# Mutating a nanobody against a DUF3906 family protein

The target was a DUF3906 family protein from Alicyclobacillaceae.

Target sequence: MFLYRLEASGQGFPPLSVIVLAESDEQAFLHAQAQIERDFLGSIAIQEFVLVQKKPVVAGQAYTVEKRLDQEEG

Starting nanobody, numbered sequentially along the chain: QVQLQESGGGLVQPGGSLRLSCAASGSISGINFMGWYRQAPGKQRELVAAIIGGVTTGYADSVKGRFTISRDNAKNTVYLQMNSLKPEDTAVYYCTALVGFDLPKYWGQGTQVTVSS

Predicted complex (target, then binder):
């Protein structure tokens, strides 16, 4: 069992970090895909995942995820 | 059962390119994950790239931007284009495929990629 952090991009949803518990990399990608499809209705297309971090599930393991700012206006 | 046939490995200089191929045959109905792992001496096998659900790509962070995975759906073949190769990319590259959500995964025999001057 591992704690995964994936980054996802595509159409119909904003760029996402997806945190997944899974037994394998393959399951992590498949679970992340299903979760995005549940969270975003309408026409979406998941184009790419990047596996950014993977840790065994033990007490004290964590990921730092940068807080998303509402706007990045130039 | 699924058989995976790998090709395209070899010796290349730093900065060079290689293209790996993996063809799936046998009971290939329902493959929903197909891609590449690699293993360097003394290290654990790690994900390189995969096609998830047919068209979605997945990459390890260490290869993003340098490697590109693609699939020929008609041939049930995935390709890994490896550009800007570094000595750190030296490993045996294994094709893998997953049918459904359950284990076991299917593995190819491995192909050696060596990046050295």
């Amino acid at each position: 069992m591992f704690l995964y952090r994936l980054e996802a991009s595509g159409q119909g949803f904003p760029p996402l970090s997806v945190i997944v518990l899974a037994e394998s990399d393959e399951q992590a990608f498949l679970h992340a895909q299903a979760q995005i499809e549940r969270d975003f209705l309408g026409s979406i297309a998941i184009q790419e995942f990047v596996l950014v971090q993977k840790k065994p599930v033990v007490a004290g393991q964590a990921y730092t995820v940068e807080k998303r700012l509402d706007q990045e206006e130039g | 059962q699924v058989q995976l046939q790998e090709s395209g490995g070899g010796l290349v200089q730093p900065g060079g390119s290689l293209r790996l191929s993996c063809a799936a045959s046998g009971s290939i109905s329902g493959i929903n994950f197909m891609g590449w792992y690699r293993q360097a001496p003394g290290k654990q096998r790690e994900l390189v790239a995969a096609i998830i659900g047919g068209v979605t790509t997945g990459y390890a962070d260490s290869v993003k931007g340098r490697f590109t995975i693609s699939r020929d759906n008609a041939k049930n073949t995935v390709y890994l284009q490896m550009n800007s190769l570094k000595p750190e990319d030296t490993a045996v590259y294994y094709c893998t495929a997953l049918v459904g959500f359950d284990l076991p995964k299917y593995w190819g025999q491995g192909t050696q990629v060596t990046v050295s001057s």

Every structure and binding effect described here was predicted by computation, not measured at the bench.

## Trial 1: T56I

We began in the nanobody's CDR2 with T56I, which was predicted to be advantageous. Threonine had hydrogen-bonded to the backbone of target I46 and rested against I46 and F49. Isoleucine gave up that bond but extended the packing to target Q33 and E48, while binder K64 also settled against E48. Broader nonpolar contact was apparently worth more here than the hydroxyl. This became our working design.

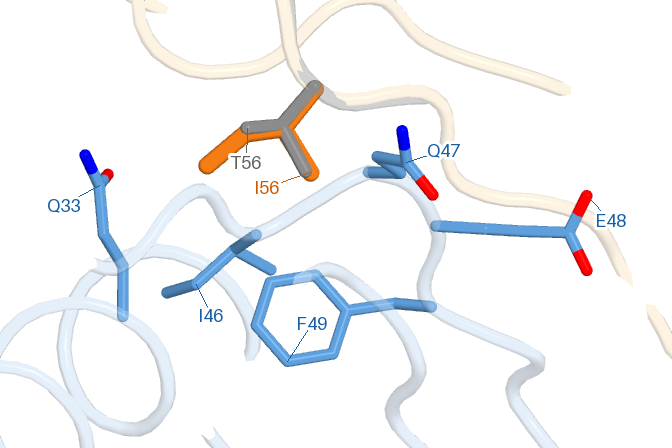
T56I beside target Q33 and I46 to F49, with the old side chain gray, the new one orange and the target blue. Each close-up shows one of several predicted models, with close polar atoms joined by dashes; the discussion ignores those that don't recur across predictions.

## Trial 2: Y59K

Y59K, also in CDR2, came out far behind in the prediction. Tyrosine had lain against target E48 while its backbone paired with F49 and L51 of a target strand. Lysine might have seemed a natural partner for a glutamate, yet no reliable complex emerged. Perhaps a flexible chain could not replace the ring's broad surface. We kept the tyrosine.

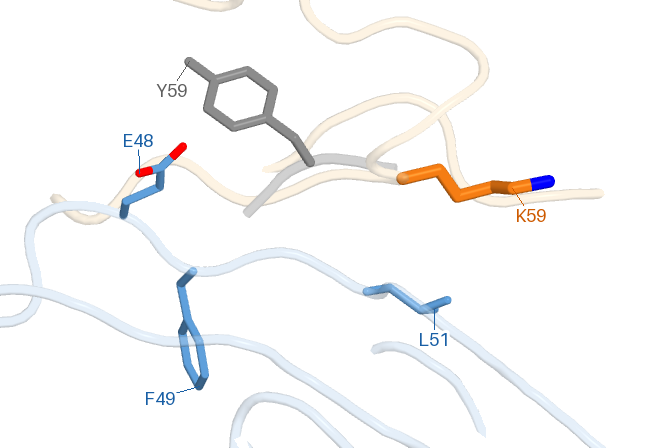
Y59K near target E48, F49 and L51.

## Trial 3: I28T/G53N/T57P

The calculation favored I28T/G53N/T57P. In CDR2, N53 packed and hydrogen-bonded against Q33 on the target's helix, where glycine had made no lasting contact. P57, having no backbone NH, traded threonine's hydrogen bonds to target Q47 for packing, but stayed paired with F49. Position 28 in CDR1 remained off the interface, and binder F101 picked up target Q27.

The new polar contact or a stiffer CDR2 may have helped, though we could not separate them. All three mutations entered the working design.

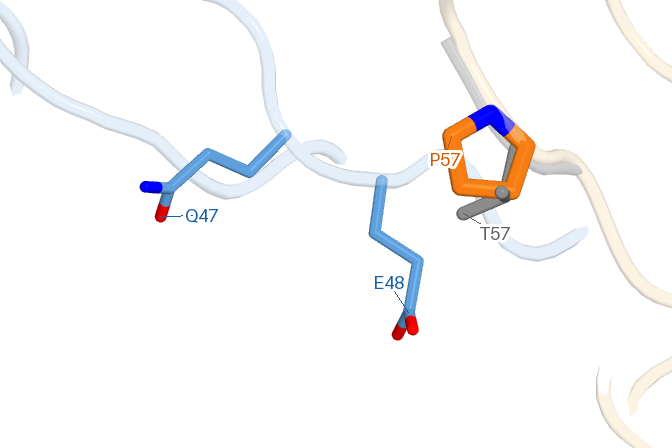
T57P next to target Q47 and E48.

## Trial 4: F33Y/I56V/Y59H

F33Y/I56V/Y59H ranked far lower and was set aside. F33, in CDR1, had packed against target E26 and F29, while I56 and Y59 lay along the strand. These conservative-looking mutations added a hydroxyl at the first site and shrank the other two side chains. With no dependable model of the complex, we could not tell which mattered.

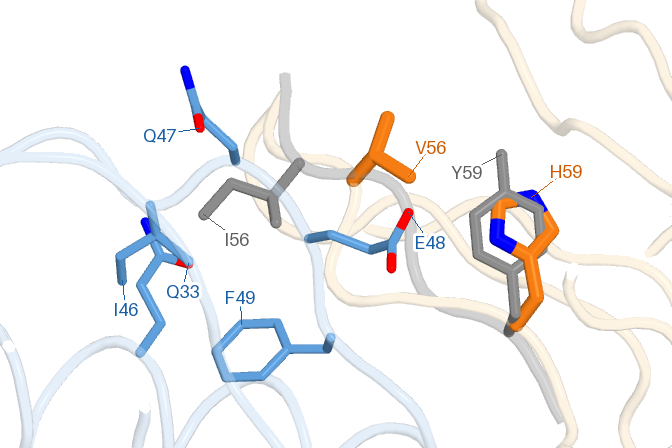
I56V and Y59H laid onto the earlier design's pose, with target Q33 and I46 to F49.

## Trial 5: N32V/F33K/G58L

N32V/F33K/G58L was predicted to be severely damaging. Binder N32 had touched target L30, F33 had covered E26 and F29, and G58 in CDR2 had only grazed F29 and F49. The variant could not be placed with confidence. A charge beside target F29, or a leucine crowding the glycine's space, might have been responsible. We dropped all three.

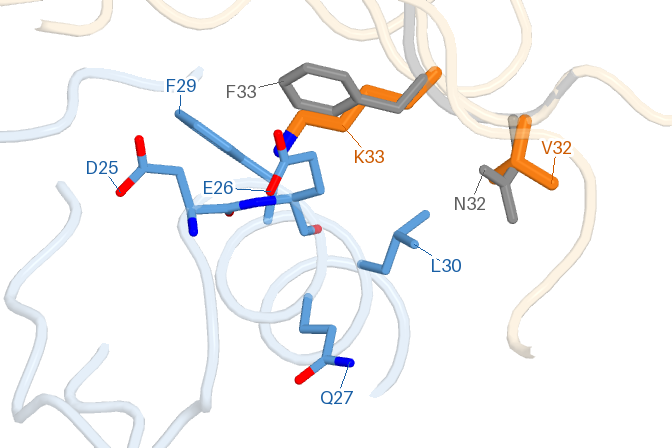
F33K and N32V laid onto the earlier design's pose, near target D25, E26, Q27, F29 and L30.

## Trial 6: N53Y/P57S/K105H

N53Y/P57S/K105H fell behind the working design in the prediction. Y53 packed against target L30 and Q33 but lacked asparagine's hydrogen bond. S57 restored backbone pairing with target Q47 in place of proline's packing. In CDR3, H105 offered target E26 a hydrogen bond where lysine had formed a salt bridge. Binder N32 also lost L30, and I56 lost Q33.

The weakened polar contacts to the helix plausibly outweighed the regained pairing, and the set was not kept.

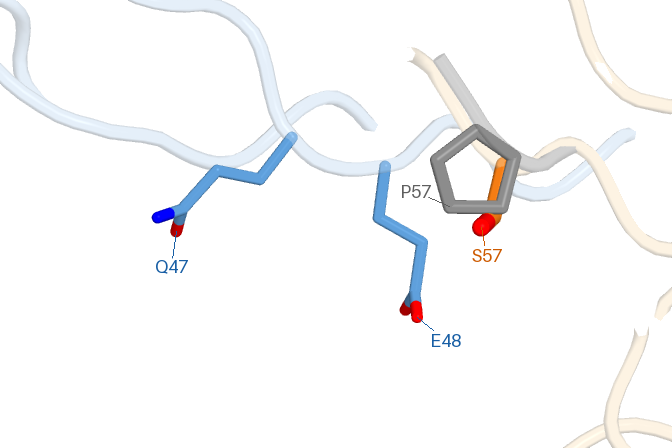
P57S beside target Q47 and E48.

## Trial 7: G58A/G100R/P104E

G58A/G100R/P104E came out ahead in the prediction. Alanine's methyl group packed against target F29 and F49, the rings that glycine had scarcely reached. CDR3 positions 100 and 104 had no consistent target contact before or after. Binder N32 lost target L30, F101 lost Q27, and Y37 lost its hydrogen bond to E26.

Filling a small hydrophobic gap was the most visible explanation, although the CDR3 mutations could have acted indirectly. We carried all three forward.

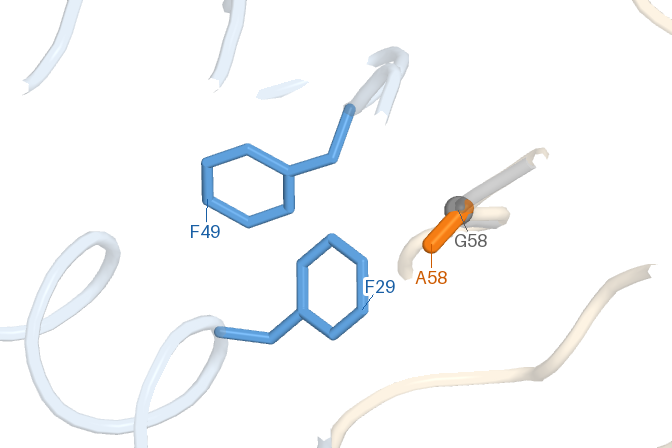
G58A with target F29 and F49.

## Trial 8: I56K/P57F/K105R

The calculation disfavored I56K/P57F/K105R. Of isoleucine's broad contact surface on the target, K56 retained only I46. F57 paired its backbone with target Q47 and F49 but lost proline's packing, and R105 kept the salt bridge to E26 without lysine's packing. Binder N53 also lost its hydrogen bond to Q33.

Gains in the framework, with Y37 reaching target E26, D61 reaching V52 and K64 reaching E48, apparently did not compensate. The working design stood.

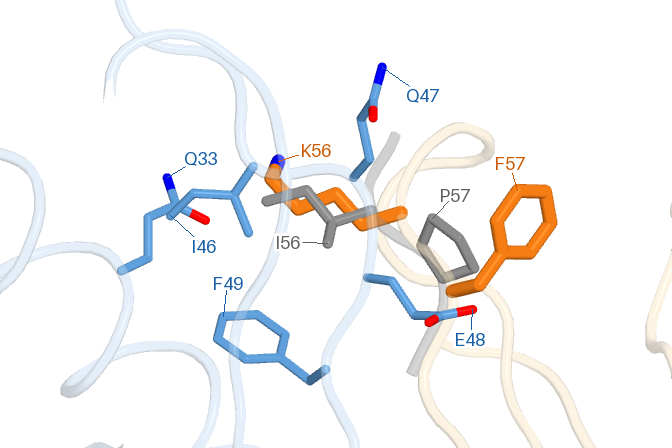
I56K and P57F alongside target Q33 and I46 to F49.

## Trial 9: F33H

On its own, F33H ranked lower. Histidine still touched target E26 but contacted L30 instead of F29. Binder Y37 regained a hydrogen bond to E26, while K105 stopped packing there. The smaller, more polar ring was probably a poorer partner for the target's phenylalanine, so F33 stayed.

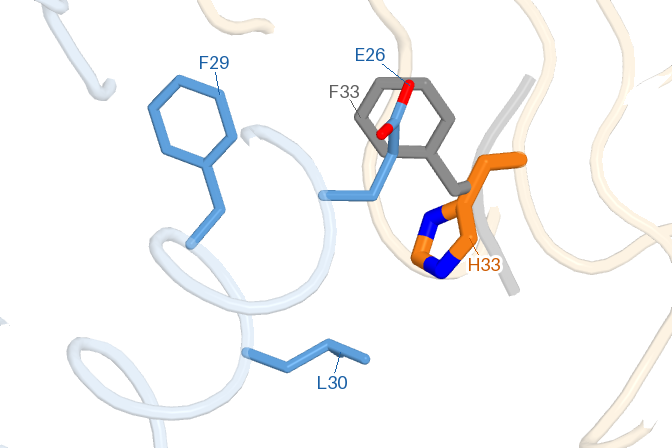
F33H among target E26, F29 and L30.

## Trial 10: N53Y/G54S/A58N

N53Y/G54S/A58N, all in CDR2, was strongly disfavored by the calculation. It replaced the asparagine bonded to target Q33, a glycine with no regular contact, and the alanine against F29 and F49. No trustworthy binding geometry resulted. Y53 had been compatible with a modelled complex in trial 6, so suspicion fell on a polar amide beside the aromatic rings or on lost flexibility at 54. None was adopted.

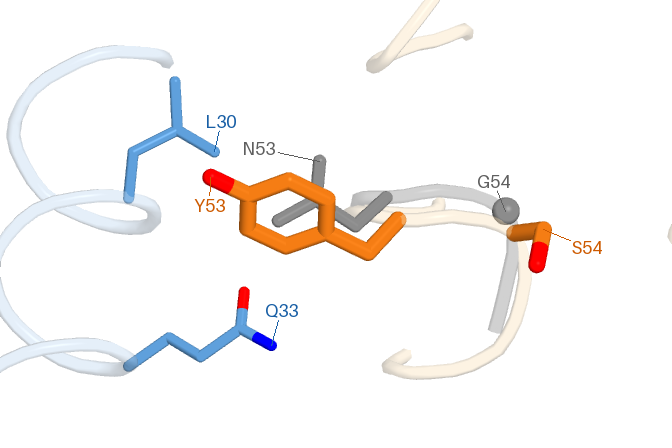
N53Y and G54S laid onto the earlier design's pose, near target L30 and Q33.

## Trial 11: A58P

A58P was predicted to be highly damaging, and we rejected it. Alanine had nestled against target F29 and F49, between binder residues 57 and 59, both paired with the target strand. The proline variant had no convincing placement. A second consecutive proline may have distorted the backbone needed for that pairing.

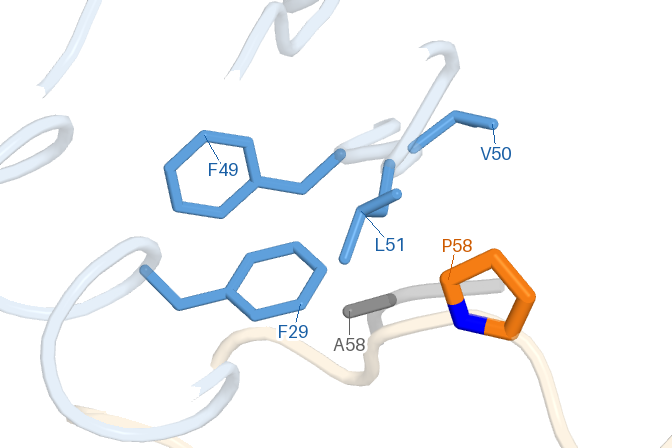
A58P with target F29, F49, V50 and L51.

## Trial 12: A58I

A58I came out behind in the prediction. Isoleucine contacted target F29 and F49 just as alanine had, and binder I52 gained F49, but binder F33 lost F29. This suggested a tight space in which extra bulk disturbed a neighbor. Alanine remained.

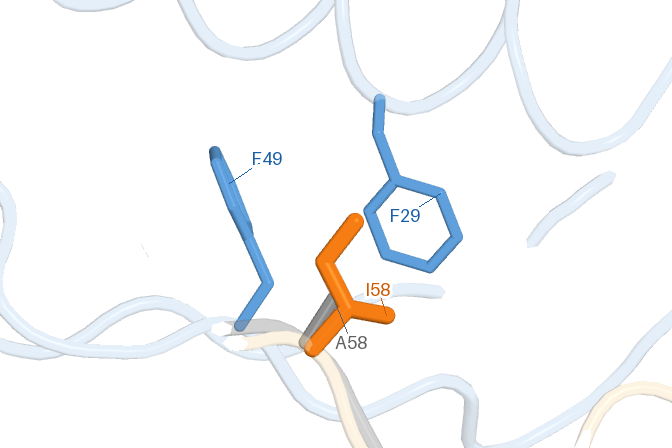
A58I against target F29 and F49.

## Trial 13: N53S/A58V/L98Y

N53S/A58V/L98Y also ranked lower. Each new residue kept its predecessor's target partners: S53 hydrogen-bonded to Q33, V58 packed against F29 and F49, and Y98 in CDR3 lay against E26. Binder I52 again gained F49. The contacts did not explain the decline, though crowding at 58 would have fitted the previous trial. We left the working design unchanged.

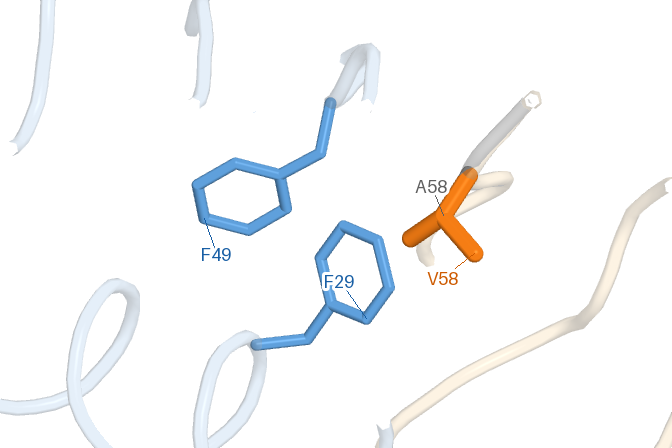
A58V against target F29 and F49.

## Trial 14: I52T/Y59A/K105R

The prediction put I52T/Y59A/K105R far behind. In CDR2, T52 still touched target F29, and A59 kept the backbone bonds to F49 and L51. However, the packing against target E48 went with the tyrosine ring, and binder K64 lost its salt bridge to that glutamate. R105 kept only the salt bridge to target E26, and binder N53 gained L30.

Backbone pairing alone seemed insufficient. Y59 may have helped organize the contacts around E48, although its effect was not isolated here. The variant was discarded.

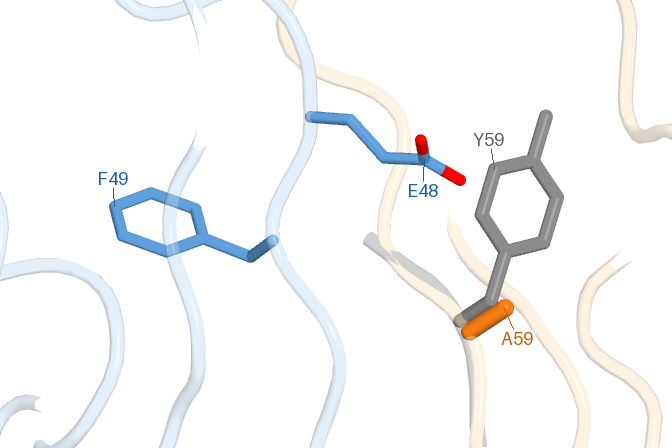
Y59A near target E48 and F49.

## Trial 15: I52V/N53L/I56R

I52V/N53L/I56R was heavily disfavored by the calculation. It shortened the side chain touching target F29, removed the amide bonded to Q33, and put a long, charged residue against I46 and F49. The modelled complex was too uncertain to show new contacts or single out a cause, and we went back to the working design.

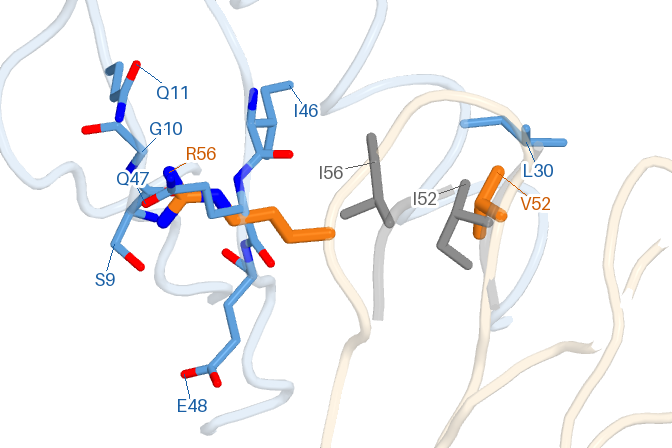
I56R and I52V laid onto the earlier design's pose, with target S9 to Q11, L30 and I46 to E48.

## Trial 16: N53Q/I56Y/K105R

N53Q/I56Y/K105R ranked much lower and was not retained. Q53 preserved the hydrogen bond to target Q33 and added packing on L30. Y56 touched Q33, I46 and F49 but lost E48, while R105 again formed the salt bridge to E26 without packing. Such modest changes did not readily explain so large a drop, though the longer side chains may have fitted less well.

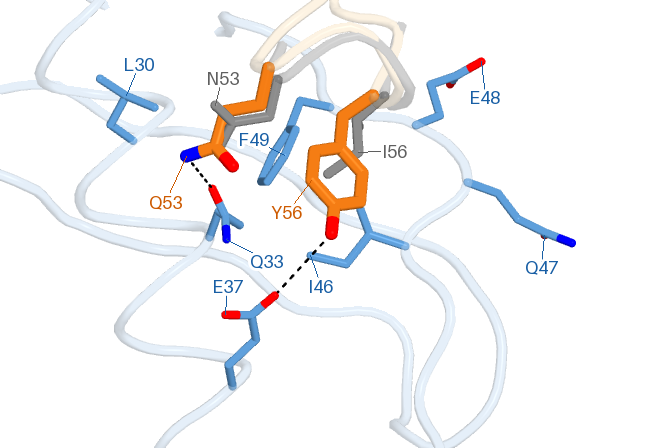
I56Y and N53Q with target L30, Q33, E37 and I46 to F49.

## The final design

The best design came from trial 7 and carried I28T/G53N/T56I/T57P/G58A/G100R/P104E. It ranked far higher than the starting nanobody in the prediction, with a confidently modelled interface.

Final sequence: QVQLQESGGGLVQPGGSLRLSCAASGSTSGINFMGWYRQAPGKQRELVAAIINGVIPAYADSVKGRFTISRDNAKNTVYLQMNSLKPEDTAVYYCTALVRFDLEKYWGQGTQVTVSS

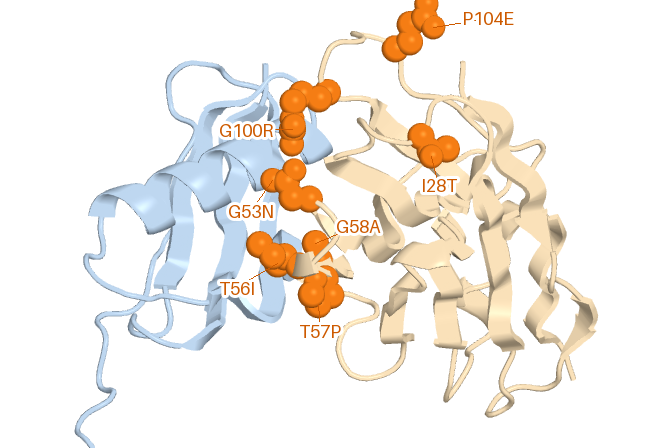
The whole final complex, with the target pale blue, the binder pale orange and the side chains that differ from the start as orange spheres.

## What this target wants from a binder

The predictions favored a binder that paired its backbone with the target strand while covering the neighboring helix. Binder P57, Y59 and D61 supplied the pairing, to target F49 and L51. Along that stretch, the preferred side chains were a branched, nonpolar isoleucine at 56, a small alanine at 58 and tyrosine at 59, with K64 forming a salt bridge to target E48.

On the helix, target F29 was met by hydrophobic binder residues F33, L47, I52 and A58. Around them, binder Y37 hydrogen-bonded to target D25, N53 hydrogen-bonded to Q33, and L98 and K105 packed against E26, the lysine adding a salt bridge. Support for N53, P57 and K105 came only from combined mutations, and positions 28, 100 and 104 showed no direct role.

The calculations argued against replacing Y59, putting polar residues at 33, or placing proline or anything larger than alanine at 58. Variants with charged or aromatic residues at 56 also ranked lower, though always alongside other mutations. Overall, the predictions favored a close side-chain fit around an intact strand pairing over added bulk or extra backbone hydrogen bonds.